Scientist: The target is peptidyl-tRNA hydrolase 2, mitochondrial-like, from Schistocerca.

Target sequence: MDVYTAFFAGAGIACTCQLLLSRGILKKSSIWKVAIEAAQTGHNVKMVLIVRPDLQMGKGKVASQCAHAALSCYKRCQTRAPDILNLWECIGQPKIIVKGDKDGEECLLELKRKAEELNLVSCLIRDAGRTQLEPGCATVLGIGPGPSPLVDKVTKHLKLL

Starting minibinder: SREEEIEKLRKLMQDLRKAVREGKASEEDLVRDLRYINRRLVELDRESPSEEIDKAKEEFFELIFYIESKEDQ

Predicted starting complex, target first:
């Protein structure tokens, strides 16, 4: 069975990481294997997506805006923290989706500023004018991937969506 | 005490960093010690989460990335 057949047949993410390691795509060092083990046992890296609670977006719009945020964070992390990004991918790209704690765009801006103070990747998504109320309205803030303790300092108080 | 054990783990991480910087660390010893540190940090976190444990976990990953950067040279 080749790597891509096992992946598309529904093999688990841990199995996918092991197959990529055996094909030489990921780092093979014994030290890096310890990092992967640690992240898997402690969930030590993650991404959080914060959805504005007051925009009454439909489920499809929320999903698409979250996808934009995850992709934007991924791209920015490729240059800013490639080792964290690689680890996050190896452990299954954990993403937590939460609600902002206040109405209005300012809740996302405050969280973004806090993430920046901790040197976390953050990406604010603005709707391209499809929101009924205002074009360019902030909809989702993505934070990470980053070390879970740092991401938690910014987002731990927020409730799941 | 928990605080004493956390400080011992942080000192071990500092000693490993120094050994790597000085070129005196074997990969086998590093792997063994890093696995020990991770296990203890996970156990301590499960017993009673704290900011001190969170900081030690951050230091643990910083140490791993430091070691990996030296291996690329």
């Amino acid at each position: 069975m080749d790597v891509y057949t096992a992946f598309f047949a529904g093999a688990g993410i841990a199995c996918t990481c092991q197959l990529l390691l055996s094909r030489g795509i990921l780092k093979k060092s014994s030290i890096w294997k310890v990092a992967i083990e640690a992240a898997q046992t402690g969930h030590n890296v993650k991404m959080v997506l914060i959805v504005r609670p007051d925009l009454q977006m439909g489920k499809g719009k929320v999903a698409s805006q979250c996808a934009h945020a995850a992709l934007s964070c991924y791209k920015r992390c490729q240059t800013r923290a490639p080792d964290i990004l690689n680890l996050w991918e190896c452990i299954g790209q954990p993403k937590i989706i939460v609600k902002g704690d206040k109405d209005g765009e300012e809740c996302l801006l405050e969280l973004k500023r806090k993430a920046e103070e901790l040197n976390l990747v953050s990406c604010l998504i603005r709707d391209a004018g499809r929101t009924q109320l205002e074009p360019g309205c902030a909809t989702v803030l993505g934070i990470g991937p980053g070390p879970s303790p740092l991401v938690d300092k910014v987002t731990k108080h927020l409730k799941l969506l | 005490s928990r605080e004493e054990e956390i400080e011992k783990l942080r000192k071990l991480m500092q000693d490993l960093r120094k050994a790597v910087r000085e070129g005196k660390a074997s990969e086998e010893d590093l792997v063994r010690d890093l696995r020990y540190i991770n296990r203890r940090l996970v156990e301590l976190d499960r017993e009673s989460p704290s900011e001190e444990i969170d900081k030690a976990k951050e230091e643990f990953f910083e140490l791993i990335f430091y070691i990996e950067s030296k291996e690329d040279q």

Colleague: All structures and outcomes here are computed predictions, and none comes from an assay.

Scientist: The first candidate has V42E, F65K and E68L. In the binder's second helix, Val42 grazes target Thr41. In its third, Phe65 rests on target Trp32, Asp83 and Ile84, while Glu68 touches Ile31 and hydrogen-bonds to Ser29 and the Trp32 backbone. Is this an upgrade?

Colleague: No, a large predicted downgrade, with no reliable pose. Putting a charge in a largely hydrophobic patch and losing hydrogen bonds could both hurt. The start remains the reference.

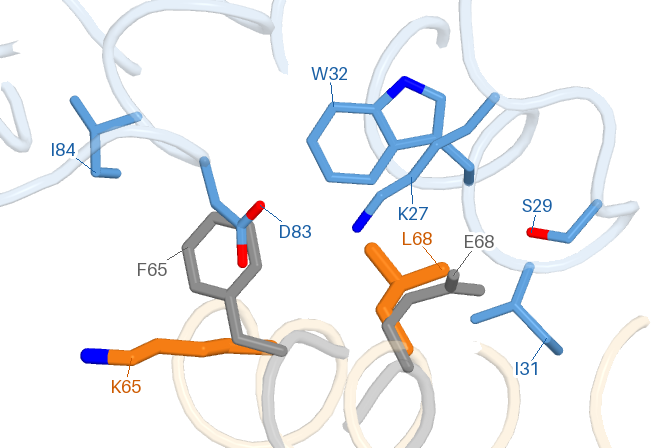
E68L and F65K laid onto the earlier pose near target Ser29, Trp32 and Ile84, with old side chains gray, new ones orange and target residues blue. In every panel, a dashed line is a polar contact in that particular model; the discussion ignores those that don't recur across predictions.

Scientist: In helix three, Asp54 touches target Pro149, Glu58 touches Leu150, and Phe61 lies against Ala35, Ala38, Ala39, Asn44 and Leu87. What do D54R, E58A and F61W do to affinity?

Colleague: They raise predicted affinity, making this the reference. Trp61 spans target Ala35, Ala39, Pro147, Pro149 and Leu150 and hydrogen-bonds to His43. Ala58 meets Pro149 and Lys153, while Arg54 sits near the like-charged Lys156. The larger ring plausibly helps, though no substitution is isolated.

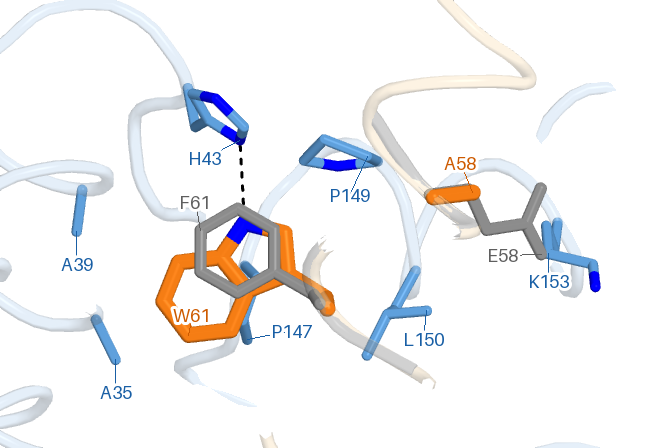
F61W and E58A near target His43, Pro149 and Leu150, with the old binder laid onto the new pose.

Scientist: Binder Phe65 now contacts target Trp32, Pro147 and Leu150. Say we engineer in F65M. Gain, loss or no real change?

Colleague: A large predicted loss. Met65 only brushes Leu150, and binder Trp61 loses target Ala39. In this setting, a flexible chain seems unable to replace the ring's broad surface.

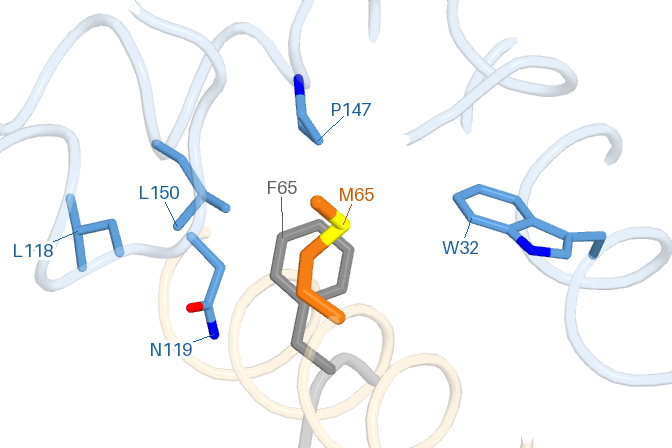
F65M near target Trp32, Pro147 and Leu150.

Scientist: Binder Leu34 touches target Ile31, Ile64 touches Trp32 and Ala35, and Glu68 touches Trp32 and hydrogen-bonds to Ser29. What happens with L34Q, I64R and E68D?

Colleague: Predicted binding gets much weaker, and the placement becomes uncertain. Two hydrophobic contacts turn polar and the acid gets shorter, so any of the three could be responsible.

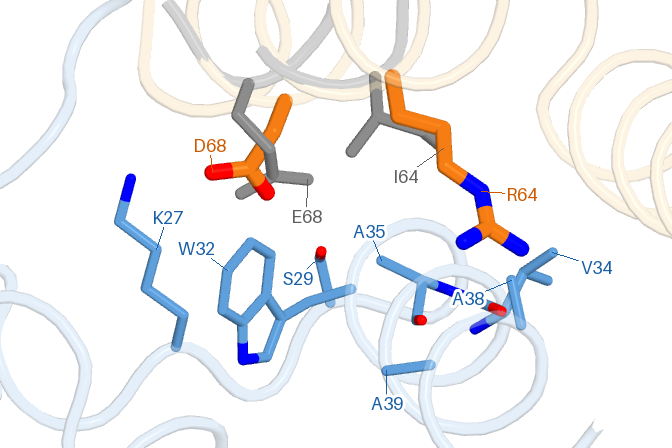
E68D and I64R laid onto the earlier pose near target Ser29, Trp32 and Ala35.

Scientist: Val31, in binder helix two, sits against target Ser30 and Val34. Is V31T an upgrade?

Colleague: No, a predicted downgrade. Thr31 hydrogen-bonds to Ser30 but leaves Val34. Threonine has nearly valine's shape, so the nonpolar contact seems worth more than the new bond.

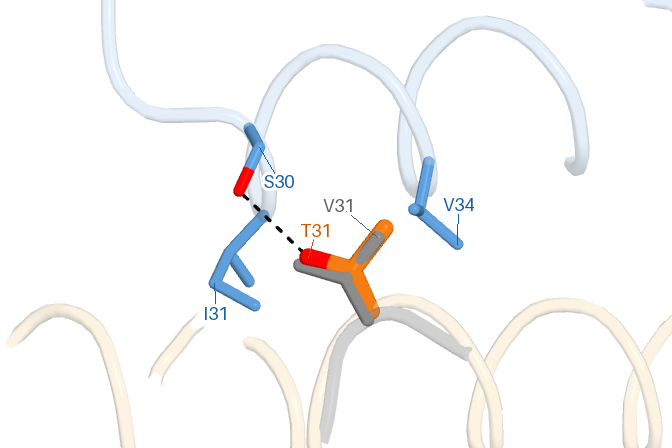
V31T near target Ser30, Ile31 and Val34.

Scientist: The reference still has Phe65 on target Trp32, Pro147 and Leu150, and Glu68 on Ser29 and Trp32. What does F65M with E68W do to affinity?

Colleague: It raises predicted affinity, and both substitutions enter the reference. Trp68 covers target Ile31, Trp32, Ala35, Asp83 and Ile84, while Met65 settles on Ile84 and Pro147. Since F65M alone does badly, Trp68 appears to drive the gain, probably by covering this mostly hydrophobic patch with its ring.

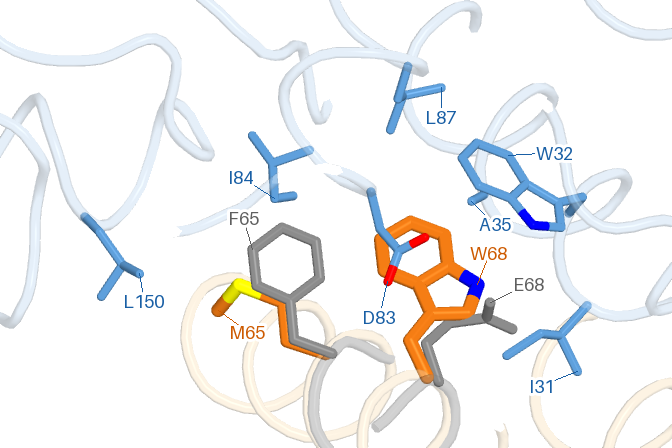
E68W and F65M near target Ile31, Trp32 and Ile84, with the old binder laid onto the new pose.

Scientist: Binder Asn38 touches target Ala38, and Arg54 touches Lys153 and hydrogen-bonds to the Pro149 backbone. Say we introduce N38K and R54N. Gain or loss?

Colleague: A large predicted loss. Lys38 forms a salt bridge with target Glu37, but Asn54 has no lasting contact, and binder Trp68 slips off Ile31 and Ile84. The new bridge apparently cannot offset those losses.

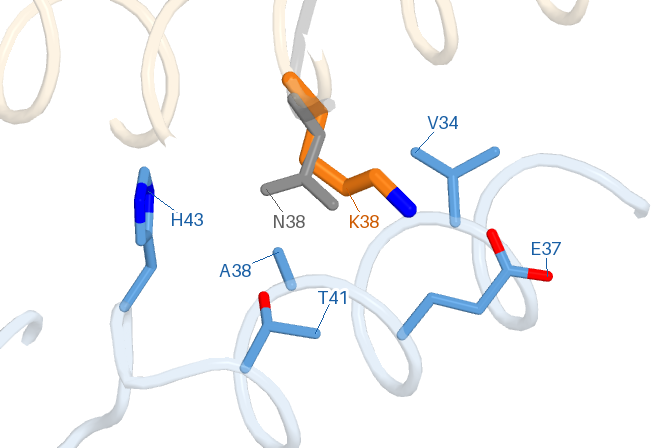
N38K near target Glu37 and Ala38.

Scientist: What happens with L34I, N38D and E62Q? Binder Leu34 meets target Ile31, Asn38 meets Ala38, and Glu62 meets Leu150.

Colleague: Predicted binding weakens sharply, with no dependable docking. Asp38 might be repelled by target Glu37, but the three effects cannot be separated.

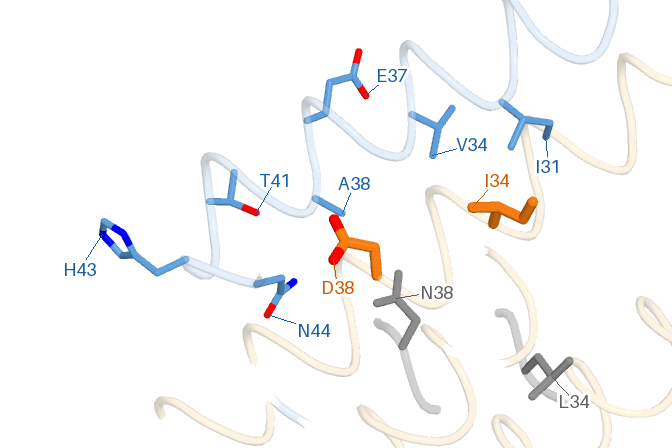
N38D and L34I near target Ile31, Glu37 and Ala38.

Scientist: In helix two, Arg35 lies on target Val34 and forms a salt bridge with Glu37, while Val42 touches Thr41. Is R35K with V42G an upgrade?

Colleague: No, a large predicted downgrade. Lys35 keeps Val34 but drops the bridge despite its charge. Gly42 loses its contact, and glycine may also loosen the helix.

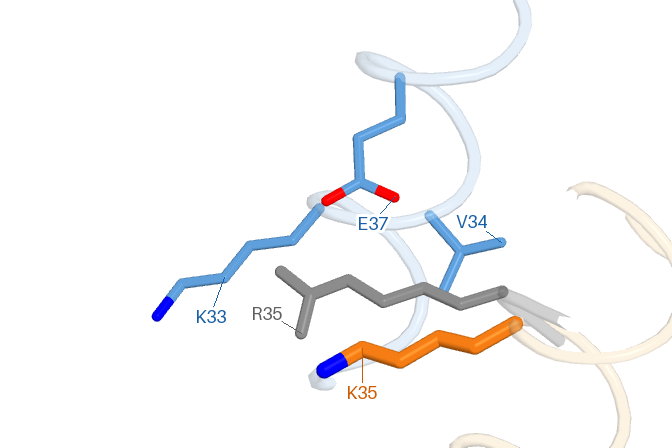
R35K near target Val34 and Glu37.

Scientist: Along helix three, Lys57 touches target His43 and Pro149, Phe60 touches Ala38 and His43, and Glu71 hydrogen-bonds to Ser29. What do K57A, F60I and E71Y do to affinity?

Colleague: They greatly reduce predicted affinity, leaving no trustworthy pose. Shrinking two side chains beside His43 may remove support, and replacing the acid could add to the damage.

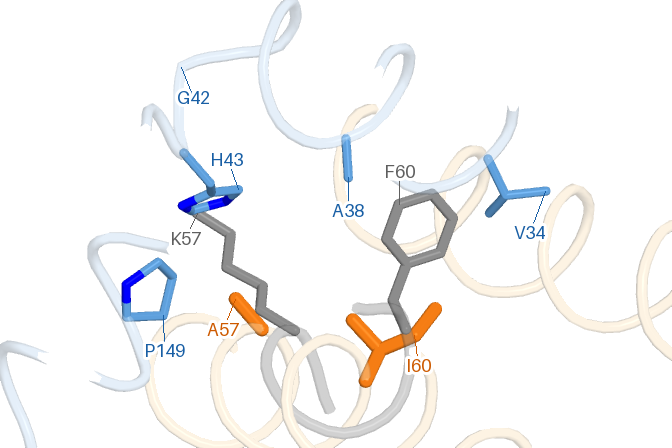
K57A and F60I near target Ala38, His43 and Pro149.

Scientist: Binder Glu27 hydrogen-bonds to target Ser30. Asp72 forms a salt bridge with Lys27 but lies near the like-charged Asp83. Say we make E27Q and D72L. Gain or loss?

Colleague: A large loss in the prediction. Gln27 only skims Ser30 and Ile31, and Leu72 trades the bridge for contact with Pro82. This target loop seems to favor acidic partners, though either substitution could dominate.

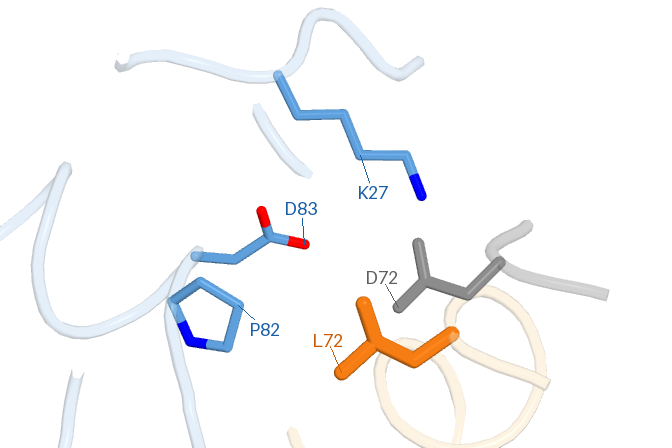
D72L near target Lys27, Pro82 and Asp83.

Scientist: Back to binder Arg35, with its contacts to target Val34 and Glu37. What happens with R35N alone?

Colleague: Predicted binding gets weaker. Short, neutral Asn35 hardly reaches either residue. Lysine also misses the bridge, which suggests arginine's reach and charged head both matter.

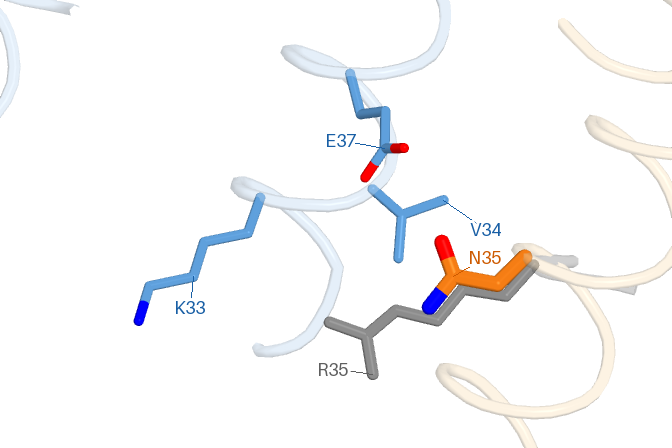
R35N near target Val34 and Glu37.

Scientist: Binder Lys57 rests on target His43 and Pro149. Is K57Q an upgrade?

Colleague: Yes, a predicted upgrade, and it becomes the reference. Gln57 keeps both contacts and adds a hydrogen bond to His43. A neutral amide probably suits that histidine better, even though binder Arg54 loses its bond to the Pro149 backbone.

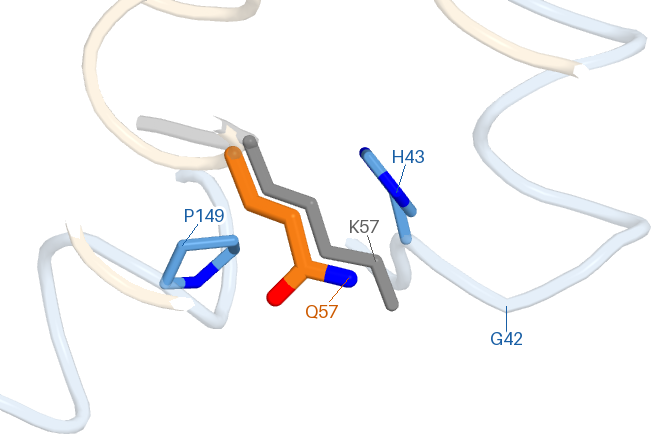
K57Q near target His43 and Pro149.

Scientist: Binder Leu30 grazes target Ile31, Ile64 sits against it, and Arg54 is near Lys156. What do L30T, R54K and I64L do to affinity?

Colleague: Predicted affinity falls steeply. Thr30 still grazes Ile31, Lys54 makes no stable contact, and Leu64 shifts to Ala35. Binder Leu34 also leaves Ile31. Uncovering that residue may outweigh a new salt bridge between binder Glu62 and target Lys153.

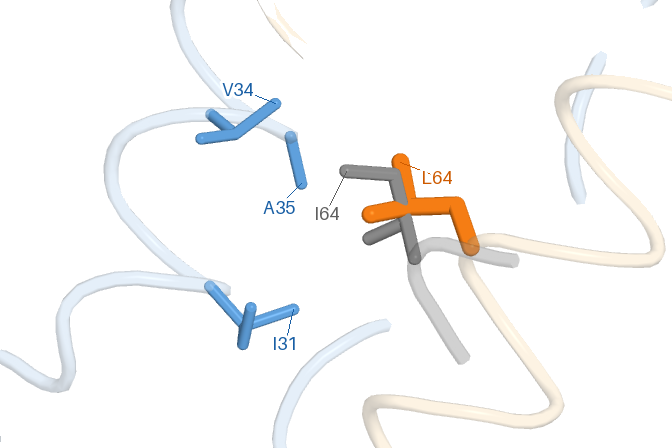
I64L near target Ile31, Val34 and Ala35.

Scientist: Near the binder's C-terminus, Glu71 hydrogen-bonds to target Ser29 and Ser30. Say we engineer in E71Q. Gain or loss?

Colleague: A large predicted loss. Gln71 loses both bonds and just brushes Ile31. Binder Leu34 leaves Ile31, and Asp72 loses its bridge to Lys27. A carboxylate accepts hydrogen bonds more strongly than an amide, and probably anchors this end.

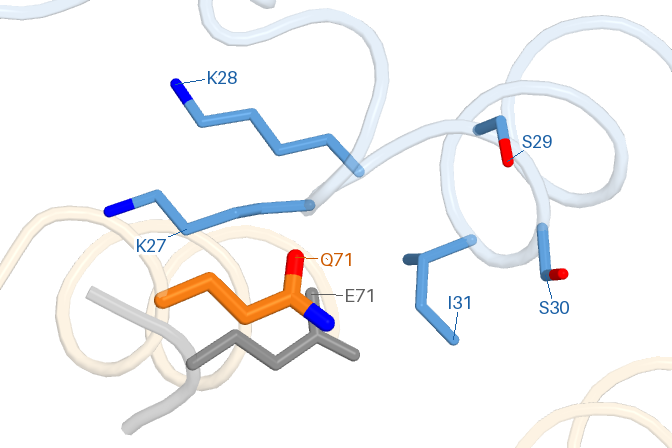
E71Q near target Lys27, Ser29, Ser30 and Ile31.

Scientist: Binder Ala58 touches target Leu150, and Met65 touches Ile84 and Pro147. What happens with A58T and M65I?

Colleague: Binding is predicted to weaken. Thr58 keeps Leu150, while Ile65 keeps Ile84 but loses Pro147. Shorter reach may explain it, and both new residues branch near the backbone, which helices tend to disfavor.

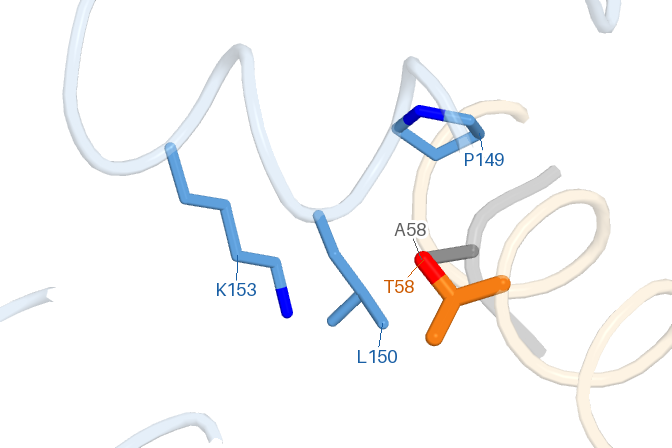
A58T near target Pro149, Leu150 and Lys153.

Scientist: Arg21, in binder helix one, has no persistent target contact, and Val31 touches target Val34. Is R21A with V31T an upgrade?

Colleague: No, a predicted downgrade. Ala21 stays out of contact, Thr31 again trades Val34 for a bond to Ser30, and binder Trp68 loses Ile31. This echoes V31T alone, so threonine is the likelier cause.

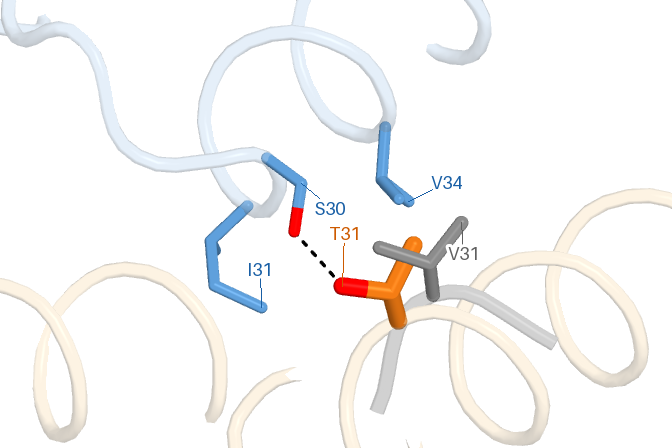
V31T near target Ser30, Ile31 and Val34.

Scientist: Which design is best overall?

Colleague: The reference carrying D54R, K57Q, E58A, F61W, F65M and E68W. It has a confident modelled interface and far better predicted binding than the start.

Final sequence: SREEEIEKLRKLMQDLRKAVREGKASEEDLVRDLRYINRRLVELDRESPSEEIRKAQAEFWELIMYIWSKEDQ

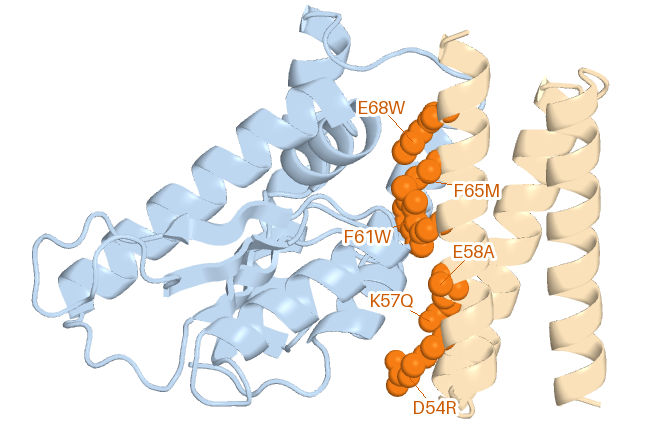
The whole final complex, with the target pale blue, the binder pale orange and side chains that differ from the start as orange spheres.

Scientist: So what does this target want from a binder?

Colleague: The predictions favor two large aromatics on helix three: Trp61 among target Ala35, Ala38, Ala39, His43 and Pro149, and Trp68 over Ile31, Trp32 and Ile84. Met65 is favored only alongside Trp68. Nonpolar Val31 suits target Val34, and binder Leu34 and Ile64 cover target Ile31.

Around that core, they favor a neutral amide at binder position 57 for target His43, arginine at 35 for Glu37, and glutamate at 71 for Ser29 and Ser30. Keeping binder Glu27 and Asp72 also looks useful, though that evidence comes from a combined change.

They disfavor making the hydrophobic contacts polar, shortening Arg35 and neutralizing Glu71. A new hydrogen bond or salt bridge is not predicted to pay when existing nonpolar contacts are lost with it.